# Fitting a minibinder to a helix and strand edge on a Bradyrhizobium acetyltransferase

The chemical problem at this site was a mixed surface. The target, a putative acetyltransferase from Bradyrhizobium, presented a strand edge with exposed backbone and greasy side chains, next to a helix bearing long, flexible arginines. A binder had to cover the nonpolar parts while compensating any polar groups it took away from water.

Target sequence: MVEIVPITAAHIESFHRTLDCVARERRYLSFVQAPPLDKTRAFILNNIHEGYPQFVALSAGEVVGWCDVTPKSGPIDARIGVLGMGLLPQFRHQGLGRRLMDAALEAARVAGFSRVELNVYRGNTNAIRLYQRAGFLLKAVQPREAGDDGFDRTLLVMALALDASR

Starting minibinder, 70 residues: MRVLLELDGVKLLYDSDTDKFIAEKDGKKEVPVIKNDDGTVTFELVGYRIIMEKEEDDKDYWFLVKIEKL

The two are predicted to dock like this:
Amino acid sequence: MVEIVPITAAHIESFHRTLDCVARERRYLSFVQAPPLDKTRAFILNNIHEGYPQFVALSAGEVVGWCDVTPKSGPIDARIGVLGMGLLPQFRHQGLGRRLMDAALEAARVAGFSRVELNVYRGNTNAIRLYQRAGFLLKAVQPREAGDDGFDRTLLVMALALDASR
Amino acid sequence: MRVLLELDGVKLLYDSDTDKFIAEKDGKKEVPVIKNDDGTVTFELVGYRIIMEKEEDDKDYWFLVKIEKL
């Protein structure tokens, strides 16, 4: 049975292992391995302190997926969030990604984000379908160098407007 | 109608009742499409060539297959 819960400090090491596994696939994340554990711990603890949405999927006590919304950096309105998510391969295509995303988006609405953005490689057709079904709209296309493995890493920026308090 | 994407302030909509694509910014204009042999459609919007594939289980969804700058 897979449970979706807000992340806690007890989940950080398991989250770090799952993040590293997904990063090393070189298909879903812009980095190729997880940041050092101490940096990951600091990121998670800061987000808990600030009340930003961070959800994990647990199977037998281990993190098998996540979805978080954190503020977009820069001079833009701080009420714009950036969604990051991932799942271990054996947990994909079972509706779990939608459950994680729905939890994170609802919490983002409660936290006062007015808009959520995400980046996705154009080659990730299943992820794009997931985001489109959730109401995300393509907003920009950013060129990327083609890799020698044939995977299309053109970056799509997608966005979802959140209704004020429901 | 369902909004499928929004590029450079132009919303692309699909009307499943009429099977037409509409561009909306300061009014609505039908977007001419080429229906490809594989069931996808190709069109041009705001300087891009776009290919979309229809969702088999939902008459209102189209998925992005390809987008390239003209």

All structures and binding effects here came from computation, not measurement. Each step made one or two mutations in the best design so far, which I call the template, and was judged against it. Mutations always refer to the binder, and target residues are marked as such.

## The strand edge and its flanks

In step 1, given L5K, predicted binding dropped. L5 sat in the binder's first strand and rested against target L138. The lysine variant could not be placed on the target with confidence, so it offered no contacts to compare. My inference is that a charged side chain was a poor substitute in a leucine-to-leucine contact.

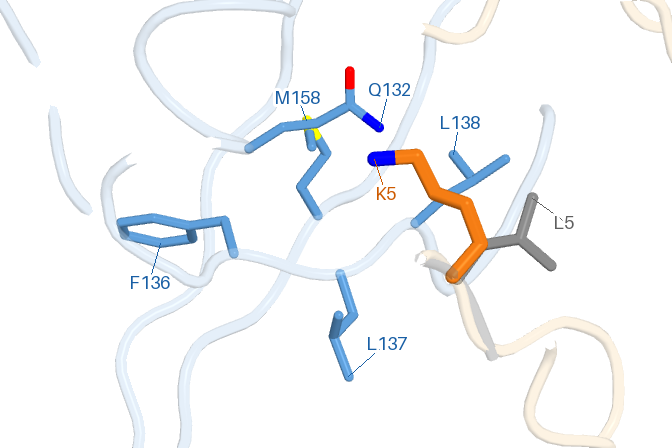
L5K, overlaid on the template's pose near target L137, L138 and M158, with the old side chain gray, the new one orange and target residues blue. Here and below, any dashes link polar atoms that lie close in one sampled model; the text follows the consensus of the predictions, so the two can differ.

Step 2, W62T+I67K, was predicted to hinder binding. Both positions lay in strand 8, where W62 only grazed target Q132, while I67 covered target V141 and made a backbone hydrogen bond to target R122. No reliable complex emerged. Putting a charge beside that valine looks like the bigger insult, but losing the tryptophan may also have mattered.

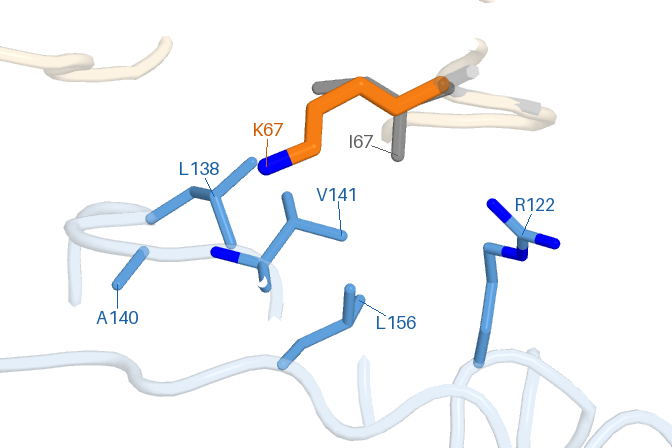
I67K, overlaid on the template's pose near target R122, V141 and L156.

## Along the helix face

Against the template, F63Q in step 3 likely lost on binding. The phenylalanine, also in strand 8, had lain across R129 and Q132 of the target helix, and the glutamine variant found no convincing pose. Arginine and glutamine have hydrocarbon stems beneath their polar tips, and those probably preferred a nonpolar neighbor.

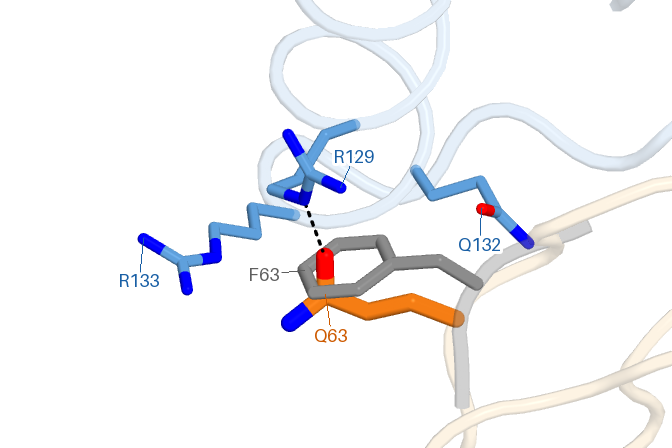
F63Q beside target R129, Q132 and R133.

The way I read the prediction, F63L in step 4 was a gain for binding. Leucine touched the same target residues as phenylalanine, R129 and Q132, so the contacts alone did not explain it. Taken with the glutamine result, it suggested that this spot suited a hydrophobic side chain smaller than an aromatic ring. F63L went into the template.

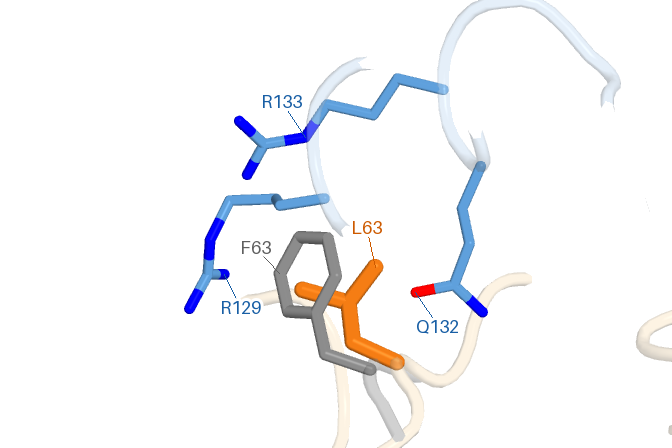
F63L beside target R129, Q132 and R133.

With L7F+L63Y in step 5, modelled binding fell sharply. L7 in the first strand had nestled against target L138 and K139, and L63 against the helix. With both leucines turned into aromatics, the binder had no dependable placement. Crowding is a reasonable guess, though I cannot assign it to either position.

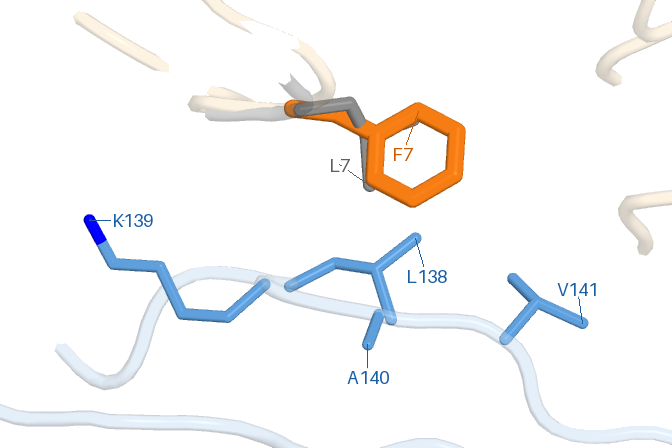
L7F next to target L138, K139, A140 and V141.

Step 6, E53F, was computed to hinder binding severely. E53 in strand 7 had formed a salt bridge with target R129, and the variant gave no trustworthy pose. The mutation both removed a negative charge and set a bulky ring beside an arginine, and either could have been costly.

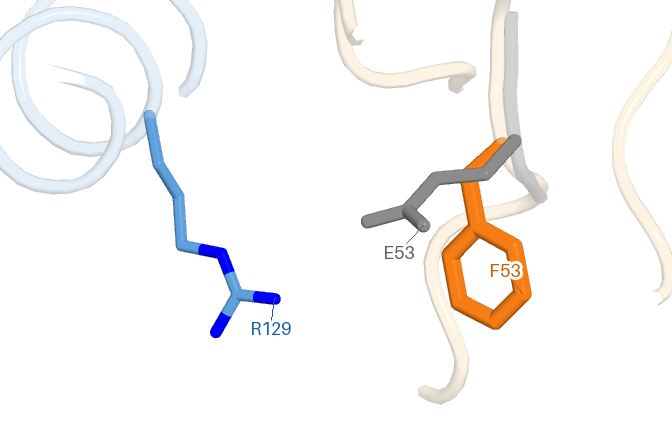
E53F facing target R129.

## Backbone pairing and the surrounding rim

E6K in step 7 likely tied with the template on binding. E6 paired with target L138 through a backbone-to-backbone hydrogen bond, which lysine kept while also leaning on target L137. Binder D8 added a backbone pairing with target K139. The charge reversal was probably tolerated because this position worked mainly through its main chain. The template kept E6.

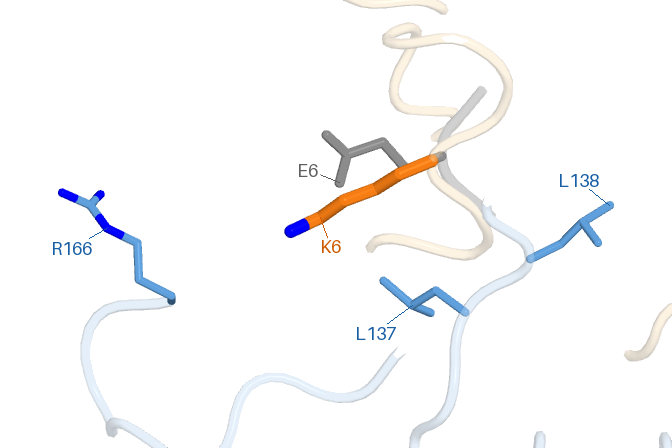
E6K near target L137, L138 and R166.

As I see it, K66D in step 8 was a predicted gain for binding. K66 in strand 8 had no lasting contact with the target, and aspartate only brushed R122 on a target loop. So light a touch explains little, although swapping a positive charge for a negative one near an arginine may have helped from a distance. K66D was carried forward.

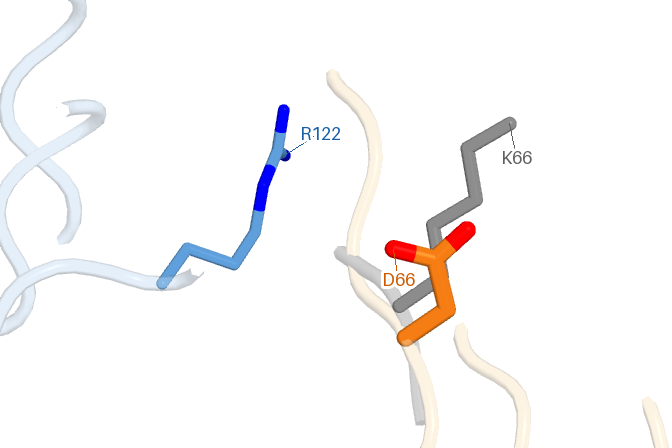
K66D near target R122.

In step 9, given E53K+L64W, predicted binding dropped steeply. The template had the salt bridge from E53 to target R129 and a backbone hydrogen bond from L64, in strand 8, to target Q132. The variant's position on the target was unresolved. Lysine could have repelled the arginine, and tryptophan could have been too large to fit, but the two effects were not separated.

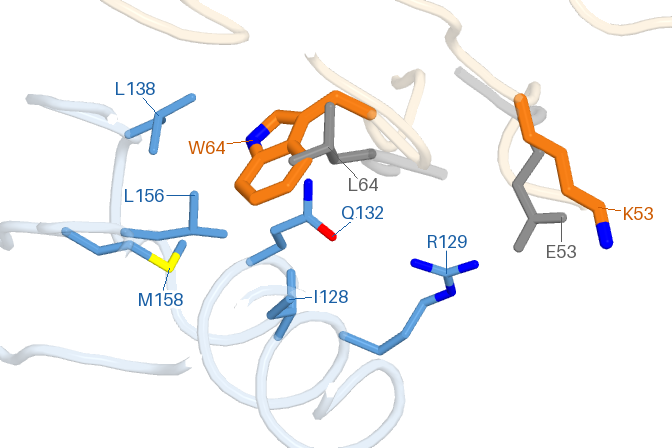
E53K+L64W among target I128, R129, Q132 and L138.

Step 10, V3I, came out binding-neutral in the model. Valine and isoleucine both lay against target L137 from the start of the first strand. The extra carbon apparently added nothing to a contact that a small branched side chain already made, and V3 stayed.

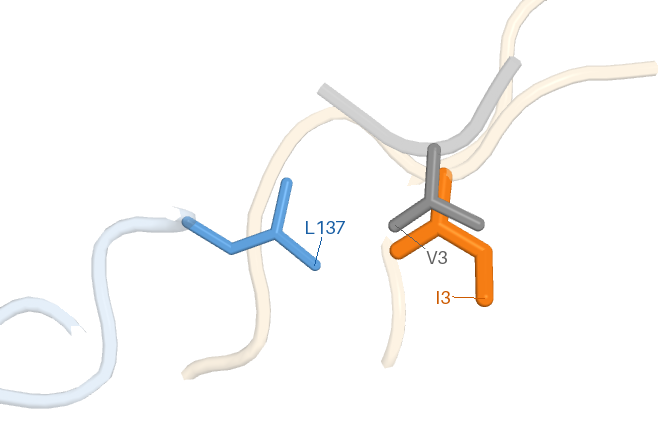
V3I beside target L137.

## The binder loop and its neighbors on the helix

Against the template, L5Y+Y61H in step 11 likely lost on binding by a wide margin. Tyrosine at position 5 still met target L138. In the loop before strand 8, histidine kept Y61's packing against target Q132 but lost its hydrogen bond to that residue's backbone, while binder L64 picked up target I128. These modest changes did not fully account for so large a loss, and either mutation could have been responsible.

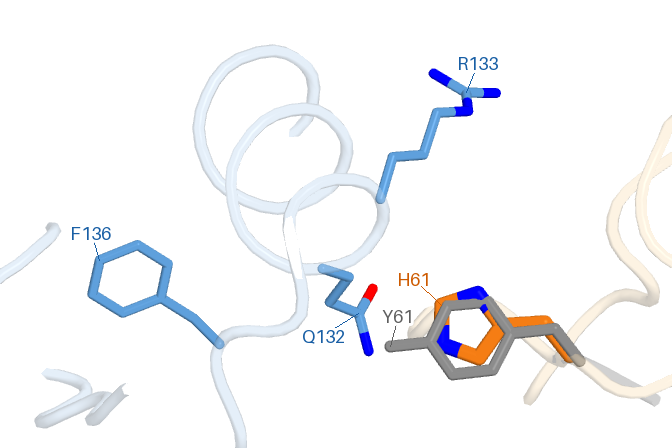
Y61H near target Q132, R133 and F136.

I read L64S in step 12 as a large loss for predicted binding. L64's hydrogen bond to target Q132 was a backbone interaction that serine could in principle have kept, yet no credible complex resulted. That pointed to the leucine side chain, which may have filled space near the target helix or held the binder's own strand in shape.

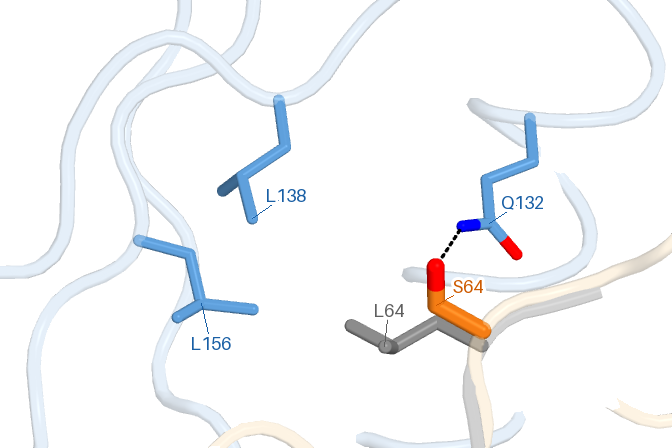
L64S near target Q132, L138 and L156.

With E55D+Y61L in step 13, computed binding rose sharply. Both were loop positions. Aspartate preserved the salt bridge that E55 had made to target R133, on a shorter tether. Leucine gave up the tyrosine's packing and hydrogen bond at target Q132 and settled against target R133 instead. That arginine now had an acid for its charge and an aliphatic neighbor, plausibly for its stem. This step could not divide the credit, and both mutations entered the template.

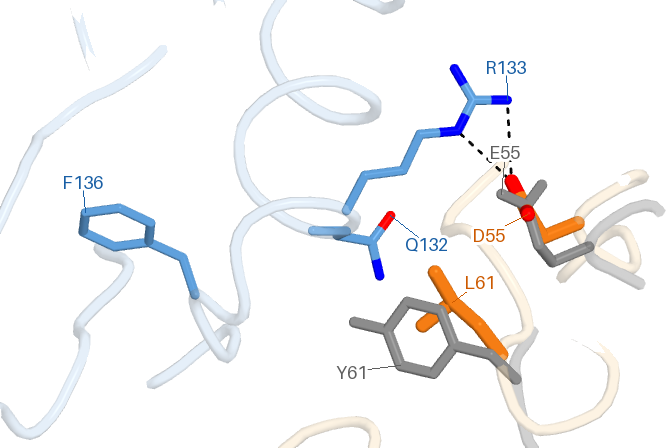
E55D+Y61L around target Q132, R133 and F136.

Step 14, D55I, was expected to hinder binding. The salt bridge to target R133 dwindled to a glancing contact, and binder L63 lost its packing against the same arginine. Binder D57 formed a replacement salt bridge, but that evidently fell short. An acid at position 55 may have held the arginine where the nearby leucines could best reach it.

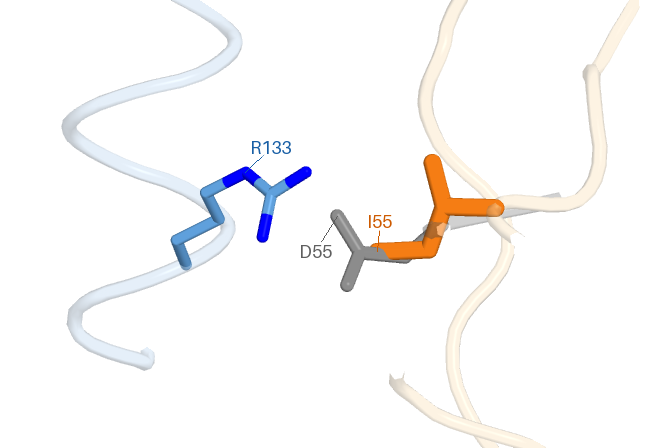
D55I facing target R133.

## The target arginines and nearby packing

D66K in step 15 likely tied with the template on binding. In this template D66 made a salt bridge with target R122. Restoring lysine left no persistent contact there, while binder W62 gained a backbone hydrogen bond to target Q132. That bond may have compensated, or the advantage seen in step 8 may have mattered less once the loop had changed. D66 was retained.

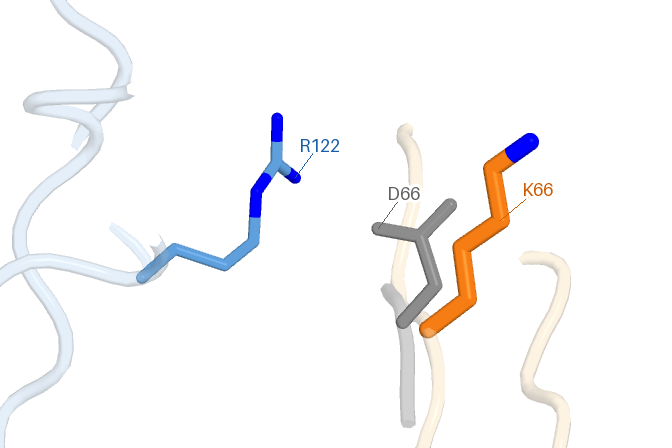
D66K near target R122.

To my eye, E53D in step 16 was a non-event for modelled binding. The shorter acid no longer held a steady contact with target R129, so the direct salt bridge appeared dispensable. Set beside E53F, this suggested that a negative charge, or simply a polar side chain, mattered more than the exact pairing. The template kept E53.

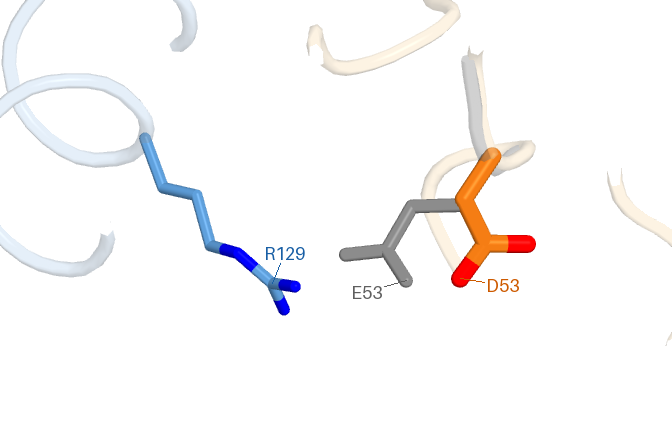
E53D facing target R129.

In step 17, given E53V+L61Y, predicted binding fell a long way. Valine only skimmed target R129, where glutamate had made a salt bridge. Tyrosine left target R133 and returned to packing against target Q132 and bonding to its backbone. Since aspartate had lost the bridge without penalty, I suspect the missing charge, the missing leucine contact, or both.

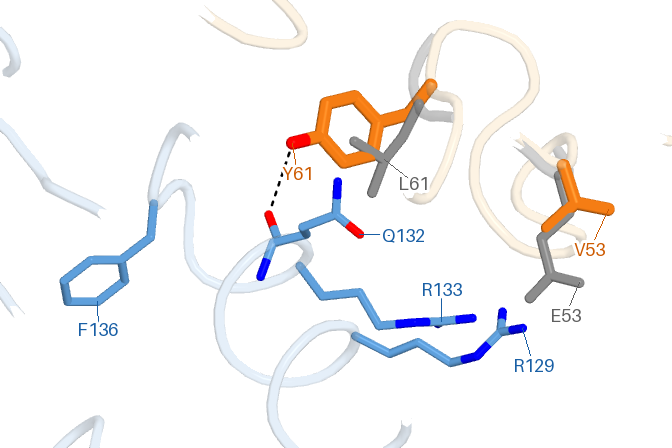
E53V+L61Y along target R129, Q132, R133 and F136.

Step 18, Y48L+I67Q, was predicted to hinder binding badly. Y48 in strand 7 and I67 in strand 8 had both covered target V141, and leucine at position 48 no longer reached it consistently. Glutamine kept that valine contact and the backbone hydrogen bond to target R122, and also lay against the arginine. Added contacts from binder E6 to target K139 and binder W62 to target Q132 did not rescue the variant. Together the mutations probably left the valine with thinner, more polar cover.

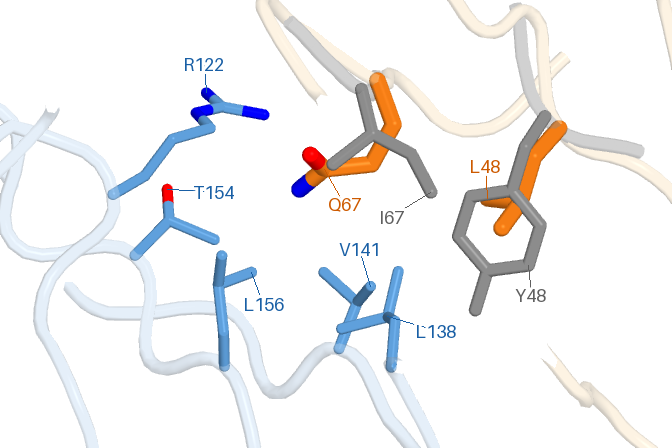
Y48L+I67Q around target R122, V141 and L156.

Against the template, L61F in step 19 likely lost heavily on binding. Phenylalanine kept leucine's contact with target R133 and also reached target Q132, so no lost partner explained the result. As a lone mutation, it showed that hydrophobicity was not enough at position 61. I infer that a flat, rigid ring fitted the helix less well than a branched chain, which was consistent with the tyrosine and histidine variants.

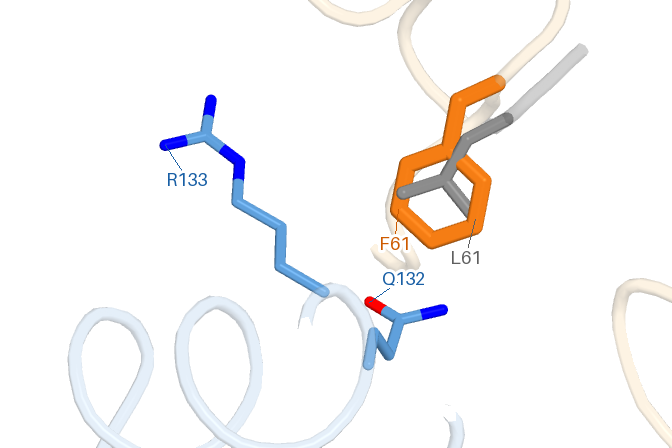
L61F beside target Q132 and R133.

## The interface as a whole

The best design was the template from step 13, which carried E55D+Y61L+F63L+K66D relative to the start. It was predicted to bind far better than the starting design, and its interface was modelled with confidence.

Final sequence: MRVLLELDGVKLLYDSDTDKFIAEKDGKKEVPVIKNDDGTVTFELVGYRIIMEKDEDDKDLWLLVDIEKL

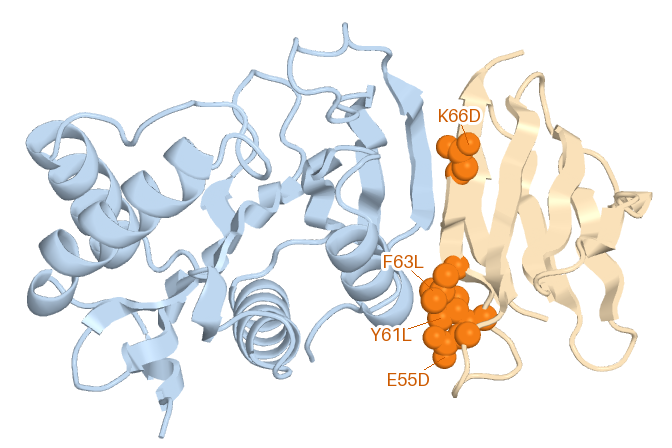
The whole final complex, with the target pale blue, the binder pale orange and the side chains that differ from the start as orange spheres.

Along the target's strand edge, the predictions favored backbone pairing flanked by nonpolar side chains. Binder position 6 bonded to the backbone of target L138 and tolerated either charge, although E6 also formed a salt bridge with target K139 in the final model. Binder V3, L5 and L7 covered target L137 through K139, with isoleucine serving equally well at position 3. Binder Y48 and I67 covered target V141, and I67 supplied a backbone hydrogen bond to target R122.

On the helix, the predictions favored leucines with acids alongside. Binder L61 and L63 lay against target R133, with L63 also touching target Q132, and leucine beat phenylalanine at both positions. Binder L64 met target I128 and made a backbone hydrogen bond to target Q132. An acid was preferred at position 55 to pair with target R133, and either acid served at position 53 near target R129. The benefit of D66 near target R122 was less consistent.

The predictions argued against aromatic rings at binder positions 61 and 63, lysine at 5, glutamine at 63, serine at 64, and hydrophobic replacements for the acids at 53 and 55. They also disfavored polar side chains at 67, though those were only tested alongside other mutations.